The target is a BrnT family toxin from Brevundimonas, or possibly one domain of it, and the binder was an antibody Fv with a heavy and a light chain.

Target sequence: MLISYDEQKRAETLEHRGLDFADAGEVLFSDEPLLEALDDRKEYGEQRWQTMGPFRGDIVMIVWTLRDGAHRIISMRKCNDREKGKYHATVDRSG

Starting design: VH: EVQLVESGGGLVQPGGSLRLSCAASGFKRRSAEIHWVRQAPGKGLEWVASILPRVNYKSYADSVKGRFTISADTSKNTAYLQMNSLRAEDTAVYYCARMEYSSGPDPRLTEYWGQGTLVTVSS VL: DIQMTQSPSSLSASVGDRVTITCRASQSIGPALAWYQQKPGKAPKLLIYSSSVLESGVPSRFSGSRSGTDFTLTISSLQPEDFATYYCQQHYSTPRTFGQGTKVEIK

Here is the predicted structure of the unmutated complex.
């Protein structure tokens, strides 16, 4: 399994945000430009990363880690307008 | 057509250093994972190190920790293995492998391997 | 480190035989096991990952299965090109340890 997640969190996120963790591979393994950074907001006991990228006409933020031989999805949300602006400005400046 | 080519192998004395390169060409996927796997003459396979260049995440086998350093130069589409303080037991053919994941909700793994480069550590 | 105990170390078989190779993990690794084929002088070739998923282009006579920490590679009808050494590898955690290998020889 190349993508993994907690099933309860997947169901909750799908219900409340309309985003399914099972679809995260469309972003994480995309050839589209991605903005990625270490997620050091907390001590998690593991390395976590934030990836911002396009998903079905929107820009999303995915928090993930490497666990159990998979890219494990921790959270997935739509970016606000400020974040989308940062993404597009960065992608345009890079070429 | 895609190609991985290892280089930098050769004969070196114990305590010496070598730098192996894994040059990738023809690959169109942005995201990849690079692994070094070695095989001593007449022996089985041993995983050595890996890098996920997109987030610069590196891992090493205990047998090489502190002596070997994996790195990647994305502008040259090349991964490296810096091998210091070499020992006789490091003698092996060193392979690089590139792991790619397809985009989509049901991603698939494709692996590509180079031909290997021989490292001989002998006094 | 997770140890992978592969058996048998070698076997002799004829074209058309059903061949079974096993690996046991020293701890739970879920389905995170790969099978590789290697011919003399060549790099390994991935056959199966995630215990049962065939890589593209791998013939359907190859299959993988799992029961707890026991993993099996099966070749349903051995072909001349299948004489090789086979390795399992866990891809659950680093170091990504290999089994010792199984040499499949012509009888």
């Amino acid at each position: 399994m190349l993508i993994s997640y907690d099933e309860q969190k997947r169901a909750e996120t799908l219900e409340h945000r309309g985003l399914d963790f099972a679809d995260a591979g469309e972003v994480l393994f995309s050839d589209e430009p991605l903005l990625e950074a270490l997620d050091d907001r907390k001590e998690y006991g593991e390395q976590r990363w934030q990836t911002m990228g396009p998903f079905r006409g929107d820009i999303v933020m995915i928090v993930w880690t490497l666990r159990d031989g998979a890219h494990r999805i921790i959270s997935m949300r739509k970016c606000n307008d400020r974040e989308k602006g940062k993404y597009h400005a960065t992608v345009d400046r890079s070429g | 057509e895609v190609q991985l080519v290892e280089s930098g192998g050769g004969l070196v004395q114990p305590g010496g250093s070598l730098r192996l390169s894994c040059a990738a060409s023809g690959f169109k996927r942005r995201s990849a994972e690079i692994h070094w796997v070695r095989q001593a003459p007449g022996k089985g396979l041993e995983w050595v190190a890996s890098i996920l260049p997109r987030v610069n995440y590196k891992s090493y086998a205990d047998s090489v920790k502190g002596r070997f350093t994996i790195s990647a130069d994305t502008s040259k589409n090349t991964a490296y293995l810096q091998m210091n303080s070499l020992r006789a037991e490091d003698t092996a053919v060193y392979y690089c492998a590139r792991m790619e994941y397809s985009s989509g909700p049901d991603p698939r793994l494709t692996e590509y391997w180079g031909q290997g480069t021989l490292v001989t550590v002998s006094s | 480190d997770i140890q992978m105990t592969q058996s048998p170390s070698s076997l002799s078989a004829s074209v058309g035989d059903r061949v079974t190779i096993t690996c046991r993990a020293s701890q739970s690794i879920g389905p995170a096991l790969a099978w590789y084929q290697q011919k003399p002088g060549k790099a390994p070739k991935l056959l199966i990952y995630s215990s049962s998923v065939l890589e593209s282009g791998v013939p359907s006579r190859f299959s993988g299965s799992r029961s707890g920490t026991d993993f099996t590679l099966t070749i349903s009808s051995l072909q001349p090109e299948d004489f090789a050494t086979y390795y399992c590898q866990q891809h659950y955690s680093t170091p990504r340890t290999f089994g010792q290998g199984t040499k499949v020889e012509i009888k």

Residues are numbered sequentially along each chain, without an antibody numbering scheme. Every structure, outcome and effect on binding described here was predicted by computation, and none was measured.

The site on the target took in a helical stretch including E26, L28 and F29, strand residues including E36, W49, W64, L66 and H71, and loops at the N-terminus, around D31 and at D68 and G69. It thus mixed hydrophobic surface with several acidic side chains. In the starting design, heavy CDR-H1 lay against target F29 and D31, CDR-H2 covered the strands, and CDR-H3 reached the helix and target L2. The light chain met target M1, L2, D68 and G69. Each trial was built on, and compared with, the best design up to that point, called the current lead.

## Trial 1: heavy 104

Mutating G to A at position 104 of the heavy chain left the design scoring level with the current lead, at this stage the starting design. The glycine, in CDR-H3, had only grazed G25 and E26 on the target helix. Alanine formed a backbone-to-backbone hydrogen bond with target E26. Elsewhere, heavy P107 gained contact with target I3, while light Y49 lost its contact with target L2. A methyl group evidently fitted here but brought no net benefit, and the mutation was not kept.

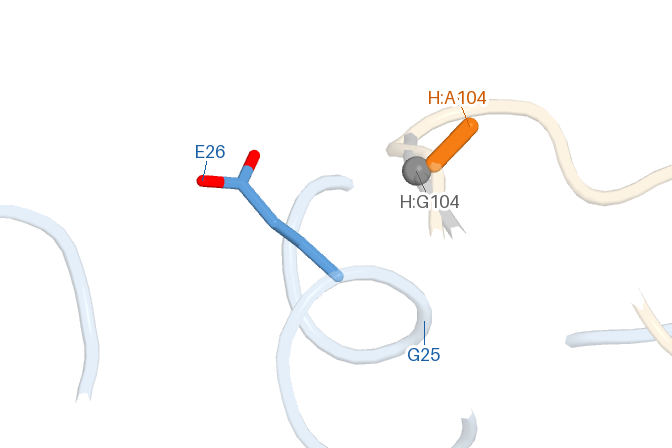
Heavy G to A at position 104 beside target G25 and E26, with the old side chain gray, the new one orange and target residues blue, as in all the close-ups. The close-ups each come from a single predicted structure, whose polar contacts are dashed; the text follows the consensus of the predictions, so the two can differ.

## Trial 2: heavy 104

With G to M at position 104 of the heavy chain, the design scored below the current lead. Methionine made no more contact with target G25 and E26 than glycine had. Heavy S103 gained packing against target F29, but heavy Y101 lost target H71, and light S50 lost its hydrogen bond to the backbone of target M1. The longer side chain may have shifted the loop without finding a surface of its own. Glycine stayed.

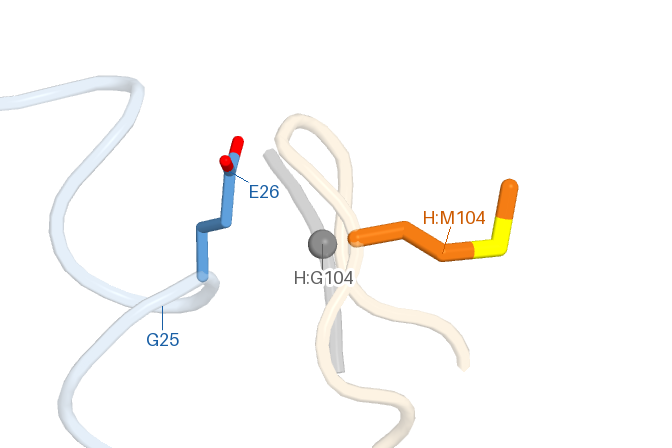
Heavy G to M at position 104, with target G25 and E26.

## Trial 3: light 49 and 92

Two light-chain mutations, Y to V at position 49 and Y to N at position 92, together scored below the current lead. Framework residue Y49 had rested on target L2, and the shorter valine made no lasting contact. In CDR-L3, Y92 had both packed against target D68 and hydrogen-bonded to it. Asparagine retained only the backbone hydrogen bond with target G69. Either loss could have mattered, although the Y49 contact had also disappeared in trial 1 without a net cost. Both tyrosines were retained.

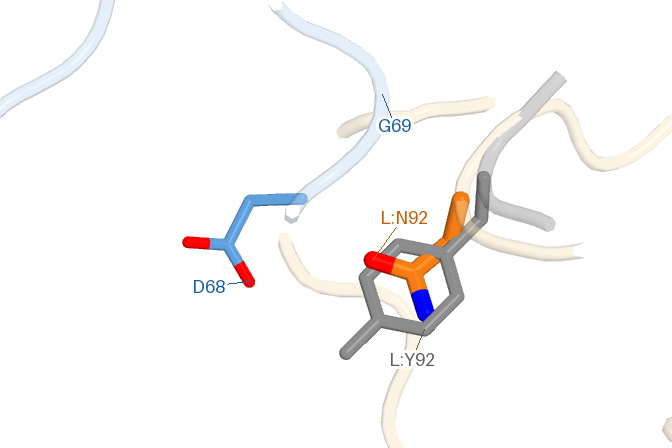
Light Y to N at position 92, with target D68 and G69.

## Trial 4: light 32 and 51

The light-chain pair A to V at position 32 and S to A at position 51 scored above the current lead. In CDR-L1, alanine had brushed target D68, and valine brushed both D68 and G69. Position 51, in CDR-L2, had no stable contact with the target before or after, and heavy P107 lost its packing on target L2. These contacts did not explain the gain. Slightly more nonpolar side chains may have helped the light-chain loops settle, but neither mutation was tested alone. Both were carried forward in the new lead.

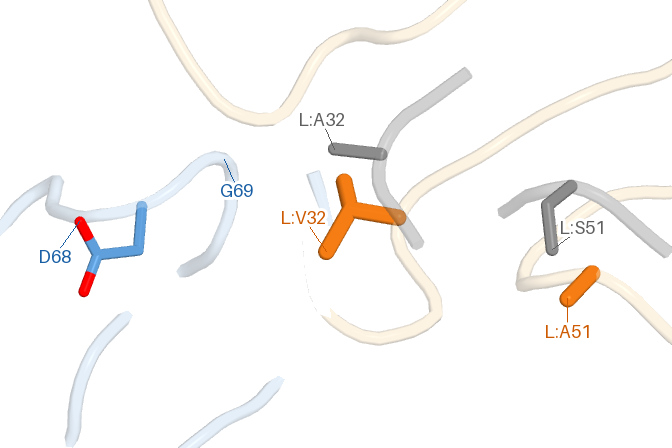
Light A to V at position 32 and S to A at position 51, with target D68 and G69.

## Trial 5: heavy 28 and 104

Combining K to Y at position 28 with G to H at position 104, both heavy, put the score below the current lead's. The CDR-H1 lysine had been in marginal contact with target D31, and the glycine with the target helix. Neither replacement held any contact. Heavy R30 lost a backbone hydrogen bond to target D31, heavy Y57 lost target W49, and heavy P105 lost target E26. In exchange, heavy R54 packed on target W64 and heavy L109 on target L2. Removing a positive charge near an aspartate and adding bulk at 104 were both plausible causes. The pair was dropped.

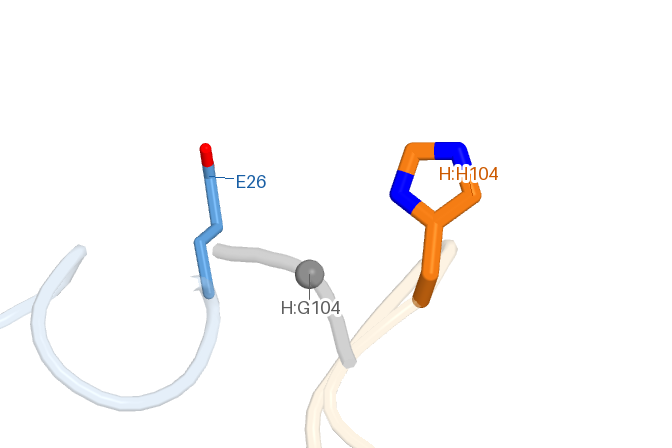
Heavy G to H at position 104, with target E26.

## Trial 6: heavy 29 and 103

The heavy-chain mutations R to K at position 29 and S to Y at position 103 scored far below the current lead. R29 had formed a salt bridge with target D31 and a hydrogen bond to the backbone of target F29. Lysine kept the charge but only skimmed D31, perhaps because its single amino group could not span two partners as arginine's guanidinium did. At 103, serine had touched target F29, and tyrosine spread over target E26, F29 and S30, while heavy P105 lost E26. The lost arginine bonds were a likely cause, though the tyrosine could have contributed. Neither mutation was kept.

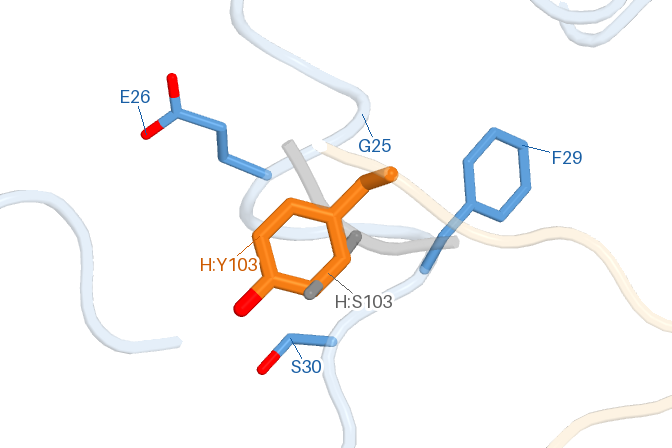
Heavy S to Y at position 103, with target G25, E26, F29 and S30.

## Trial 7: light 32

A design carrying V to N at position 32 of the light chain scored below the current lead. Where valine had lightly touched target D68 and G69, asparagine made a hydrogen bond to the D68 backbone, and heavy R29 gained packing on target D31. The added contacts did not account for the decline. One possibility was that the new bond failed to repay the cost of taking a polar amide out of water. Valine remained.

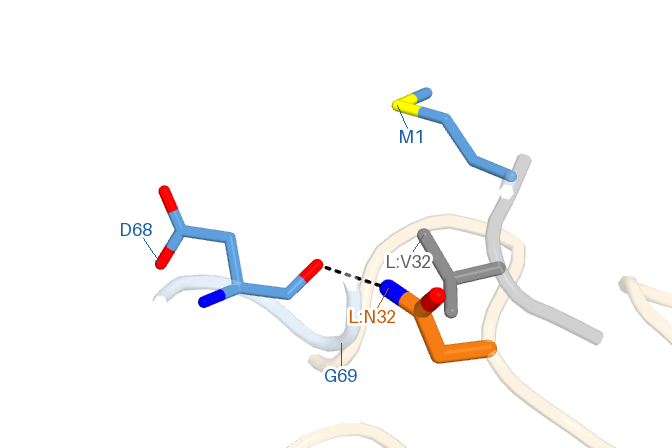
Light V to N at position 32, with target M1, D68 and G69.

## Trial 8: light 31

Changing P to D at position 31 of the light chain made no appreciable difference to the score. This CDR-L1 position had no persistent contact with the target as either residue. It was probably too far from the acidic site for an added negative charge to matter. The current lead was unchanged.

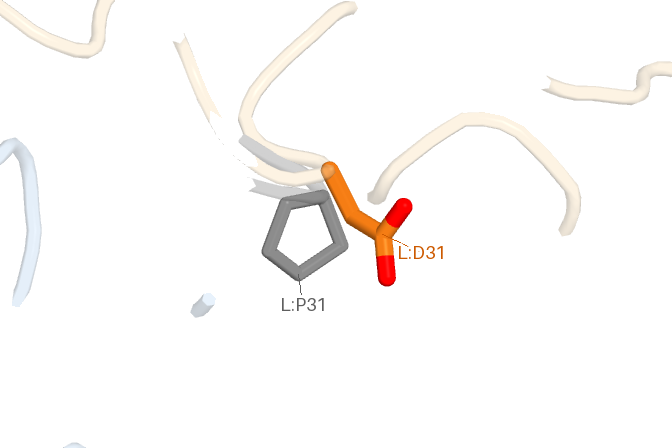
Light P to D at position 31, with no target residue near enough to be drawn.

## Trial 9: heavy 31 and light 92

Heavy S to I at position 31, together with light Y to K at position 92, scored far below the current lead. Isoleucine packed on target F29, as serine had. Lysine preserved the packing on target D68 and the backbone bond with target G69, and it added a salt bridge to D68. Heavy P107 also regained target L2. The contacts therefore offered no explanation for so large a fall. A flexible lysine may have been a poor substitute for an aromatic ring, or the branched isoleucine may have strained CDR-H1. Both were discarded.

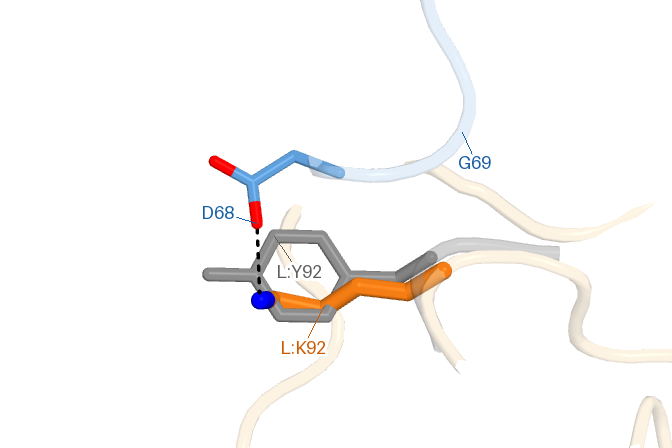
Light Y to K at position 92, with target D68 and G69.

## Trial 10: heavy 31

On its own, S to Y at position 31 of the heavy chain lifted the score above the current lead's. Serine had reached only target F29. Tyrosine kept that contact and extended to target H71, packing against it and forming a hydrogen bond. Heavy R30 also gained packing on target D31, as did heavy R54 and V55 on target E36. Tyrosine seemed well matched to this spot, with a ring to lie against two aromatic residues and a hydroxyl able to pair with histidine. The mutation joined the two light-chain changes in the new lead.

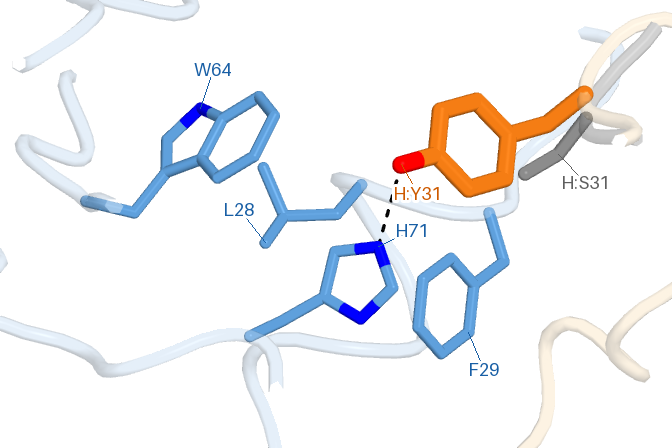
Heavy S to Y at position 31, with target L28, F29, W64 and H71.

## Trial 11: heavy 102

The mutation S to Y at position 102 of the heavy chain scored below the current lead. This CDR-H3 serine had been at the fringe of target F29, and tyrosine engaged it no better. Heavy P105 meanwhile lost its packing on target E26. The ring apparently found no partner and may have disturbed the loop, so serine was kept.

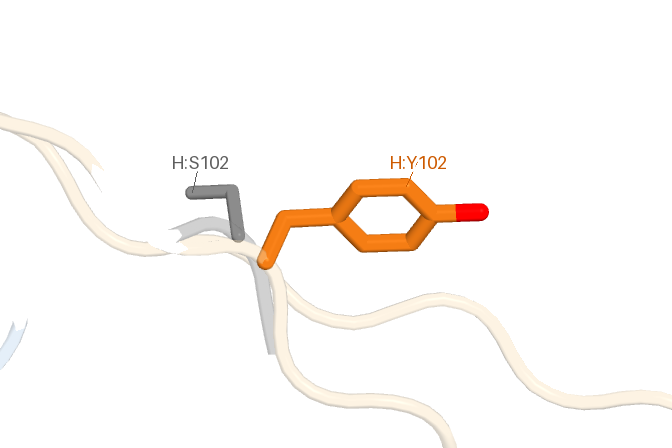
Heavy S to Y at position 102, with no target residue close enough to show.

## Trial 12: heavy 29

After R to W at position 29 of the heavy chain, the score fell far below the current lead's. Arginine's salt bridge and packing with target D31 vanished, as did its hydrogen bond to the target F29 backbone, and tryptophan made no steady contact. Neighbouring heavy R30 lost both its hydrogen bonds and its packing with D31. Heavy Y31 picked up packing and a hydrogen bond at target S30, which did not compensate. This single mutation suggested that R29 held the adjoining part of CDR-H1 against the target. It was rejected.

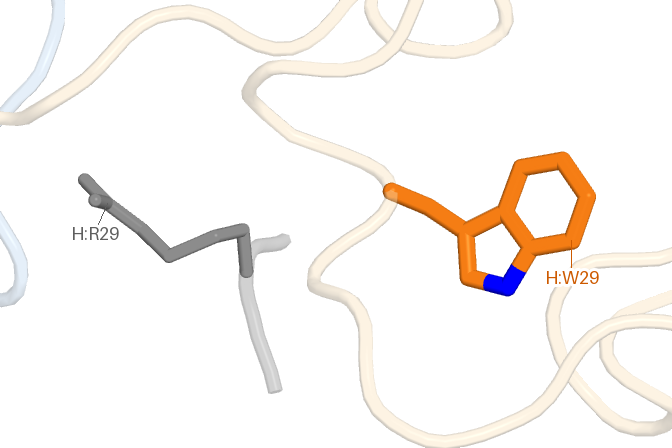
Heavy R to W at position 29, with the old binder laid onto the new pose and no target residue within drawing range.

## Trial 13: heavy 57

Substituting Y to Q at position 57 of the heavy chain gave a score far below the current lead's. In CDR-H2, tyrosine had lain across target W49 and L66. Glutamine held only L66, and heavy V55 lost contact with target E36. A flexible polar side chain presumably could not cover this hydrophobic strand surface as a flat ring did. Tyrosine stayed.

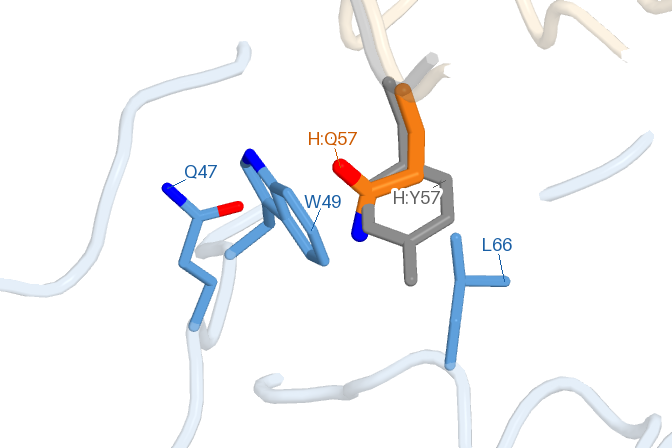
Heavy Y to Q at position 57, with target Q47, W49 and L66.

## Trial 14: light 91

The design with H to M at position 91 of the light chain scored on a par with the current lead. Both residues made only glancing contact with target G69 from CDR-L3. Heavy R30 lost its hydrogen bond to the backbone of target D31, with no evident net penalty. The position appeared to tolerate the exchange, but histidine was retained.

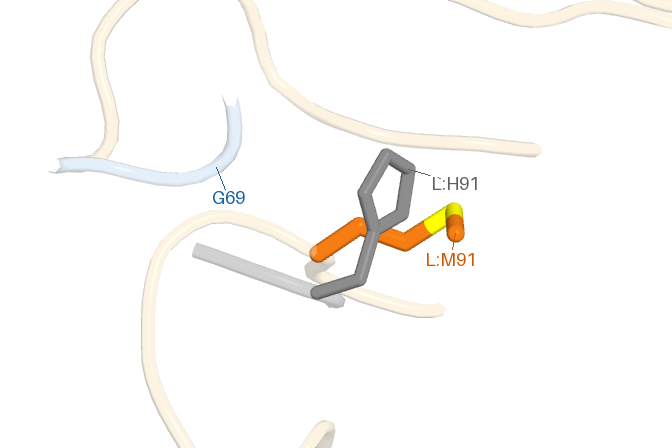
Light H to M at position 91, with target G69.

## Trial 15: heavy 104

With G to L at position 104 of the heavy chain, the design scored far below the current lead. Glycine had sat at the edge of target G25 and E26, but the leucine variant could not be placed on the target with confidence, so its contacts were unknown. Alanine had been neutral here, whereas methionine, leucine and histidine (the last with a second mutation) all fared worse. That pattern suggested little room for a large side chain in this turn. Glycine was kept.

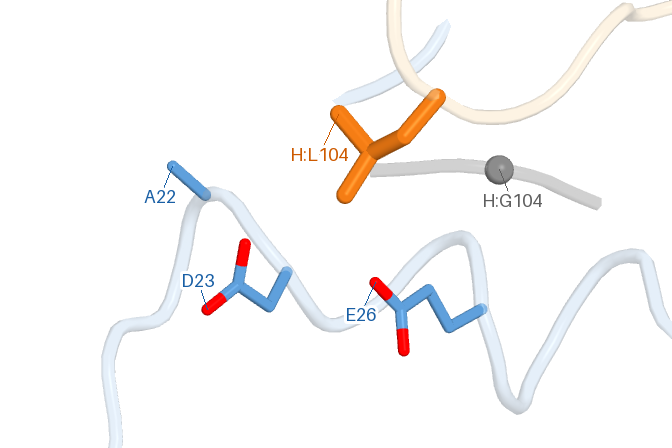
Heavy G to L at position 104, with target A22, D23 and E26.

## Trial 16: heavy 103 and 107

Two CDR-H3 mutations, S to H at position 103 and P to M at position 107, scored below the current lead. Both original residues had packed on target F29, and both replacements still did, with histidine adding target S30 and methionine adding target I3. Heavy R30 lost its bond to the target D31 backbone, but that loss had been tolerated in trial 14. The contacts left the decline unexplained. Removing proline may have loosened the loop, or histidine may have crowded it. Neither was carried forward.

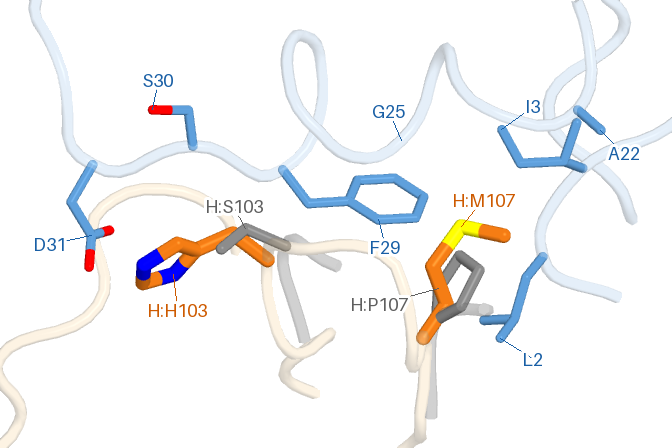
Heavy S to H at position 103 and P to M at position 107, with target L2, I3, A22, G25, F29, S30 and D31.

## Trial 17: heavy 29

Mutating R to T at position 29 of the heavy chain sent the score far below the current lead's. Short, uncharged threonine reproduced none of arginine's contacts with target D31 or the target F29 backbone, and the antibody was predicted to sit differently on the target. Taken with the tryptophan and lysine variants, this pointed to a need for arginine's combination of reach, charge and hydrogen-bond donors. Arginine remained.

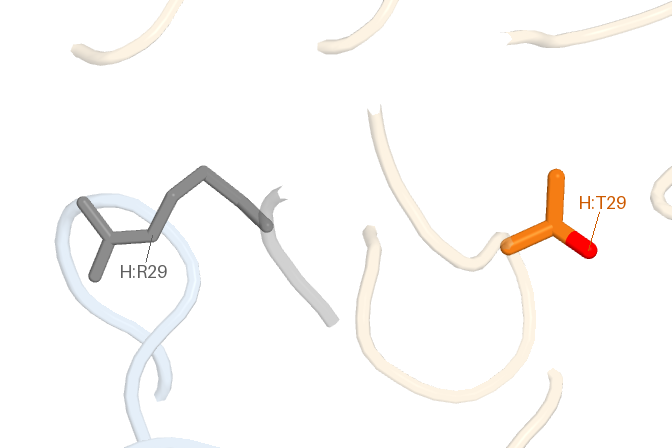
Heavy R to T at position 29, with the old binder laid onto the new pose and no target residue near enough to appear.

## Trial 18: heavy 54 and 109

The heavy-chain pair R to P at position 54 and L to F at position 109 scored far below the current lead. R54, in CDR-H2, had packed against target E36, formed a salt bridge with it and hydrogen-bonded to the backbone of target L28. L109, in CDR-H3, had only brushed target L2. No reliable pose emerged for the variant. Proline could supply neither of arginine's polar bonds and might have bent the loop, making it the likelier cause, but the phenylalanine was not tested separately. Both were dropped.

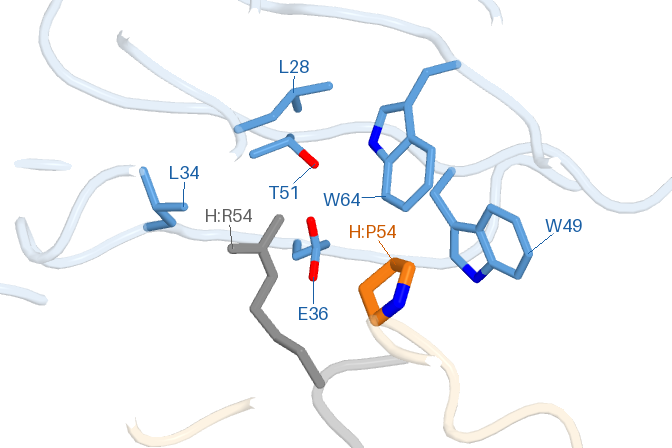
Heavy R to P at position 54, with the variant laid onto the earlier design's pose beside target L28, L34, E36, W49, T51 and W64.

## The final design and what the target favored

The best design overall was the lead from trial 10. It carried light A to V at position 32, light S to A at position 51 and heavy S to Y at position 31. It scored above the starting design, and its interface was predicted with confidence.

Final design: VH: EVQLVESGGGLVQPGGSLRLSCAASGFKRRYAEIHWVRQAPGKGLEWVASILPRVNYKSYADSVKGRFTISADTSKNTAYLQMNSLRAEDTAVYYCARMEYSSGPDPRLTEYWGQGTLVTVSS VL: DIQMTQSPSSLSASVGDRVTITCRASQSIGPVLAWYQQKPGKAPKLLIYSASVLESGVPSRFSGSRSGTDFTLTISSLQPEDFATYYCQQHYSTPRTFGQGTKVEIK

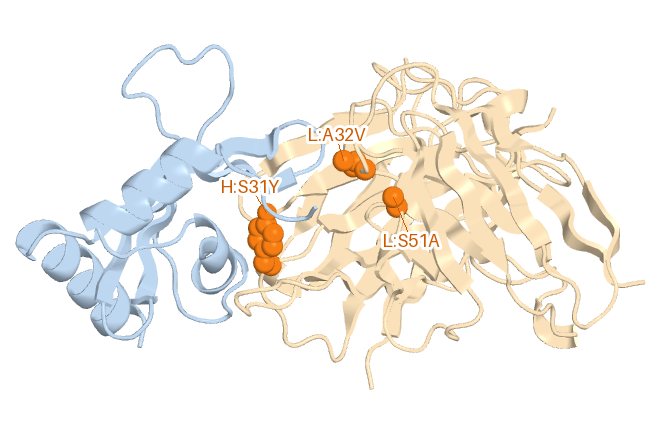
The whole final complex, with the target pale blue, the binder pale orange and the side chains that differ from the start as orange spheres.

The predictions favored arginine at heavy 29, linking target D31 to the backbone of target F29, with heavy R30 supporting it on D31. Arginine at heavy 54 made a similar link between target E36 and L28, although its importance rested on a double mutation. The hydrophobic surfaces favored aromatic rings, namely tyrosine at heavy 57 over target W49 and L66, and tyrosine at heavy 31 against target F29 and H71. Heavy L52, V55 and Y101 covered the same region but were never varied.

In CDR-H3, the predictions favored glycine or alanine at heavy 104 and the original serines and prolines around it. On the light chain they favored valine over asparagine at 32, and keeping tyrosine at 92 against target D68, though that tyrosine was only replaced alongside other mutations. Light 31 and 91 tolerated the changes tried.

The predictions argued against replacing the two bridging arginines, removing the ring at heavy 57, or adding bulk at heavy 102 to 104. They also cautioned against trusting an extra contact for its own sake, since designs that gained a hydrogen bond or salt bridge at target D68 still scored below the lead.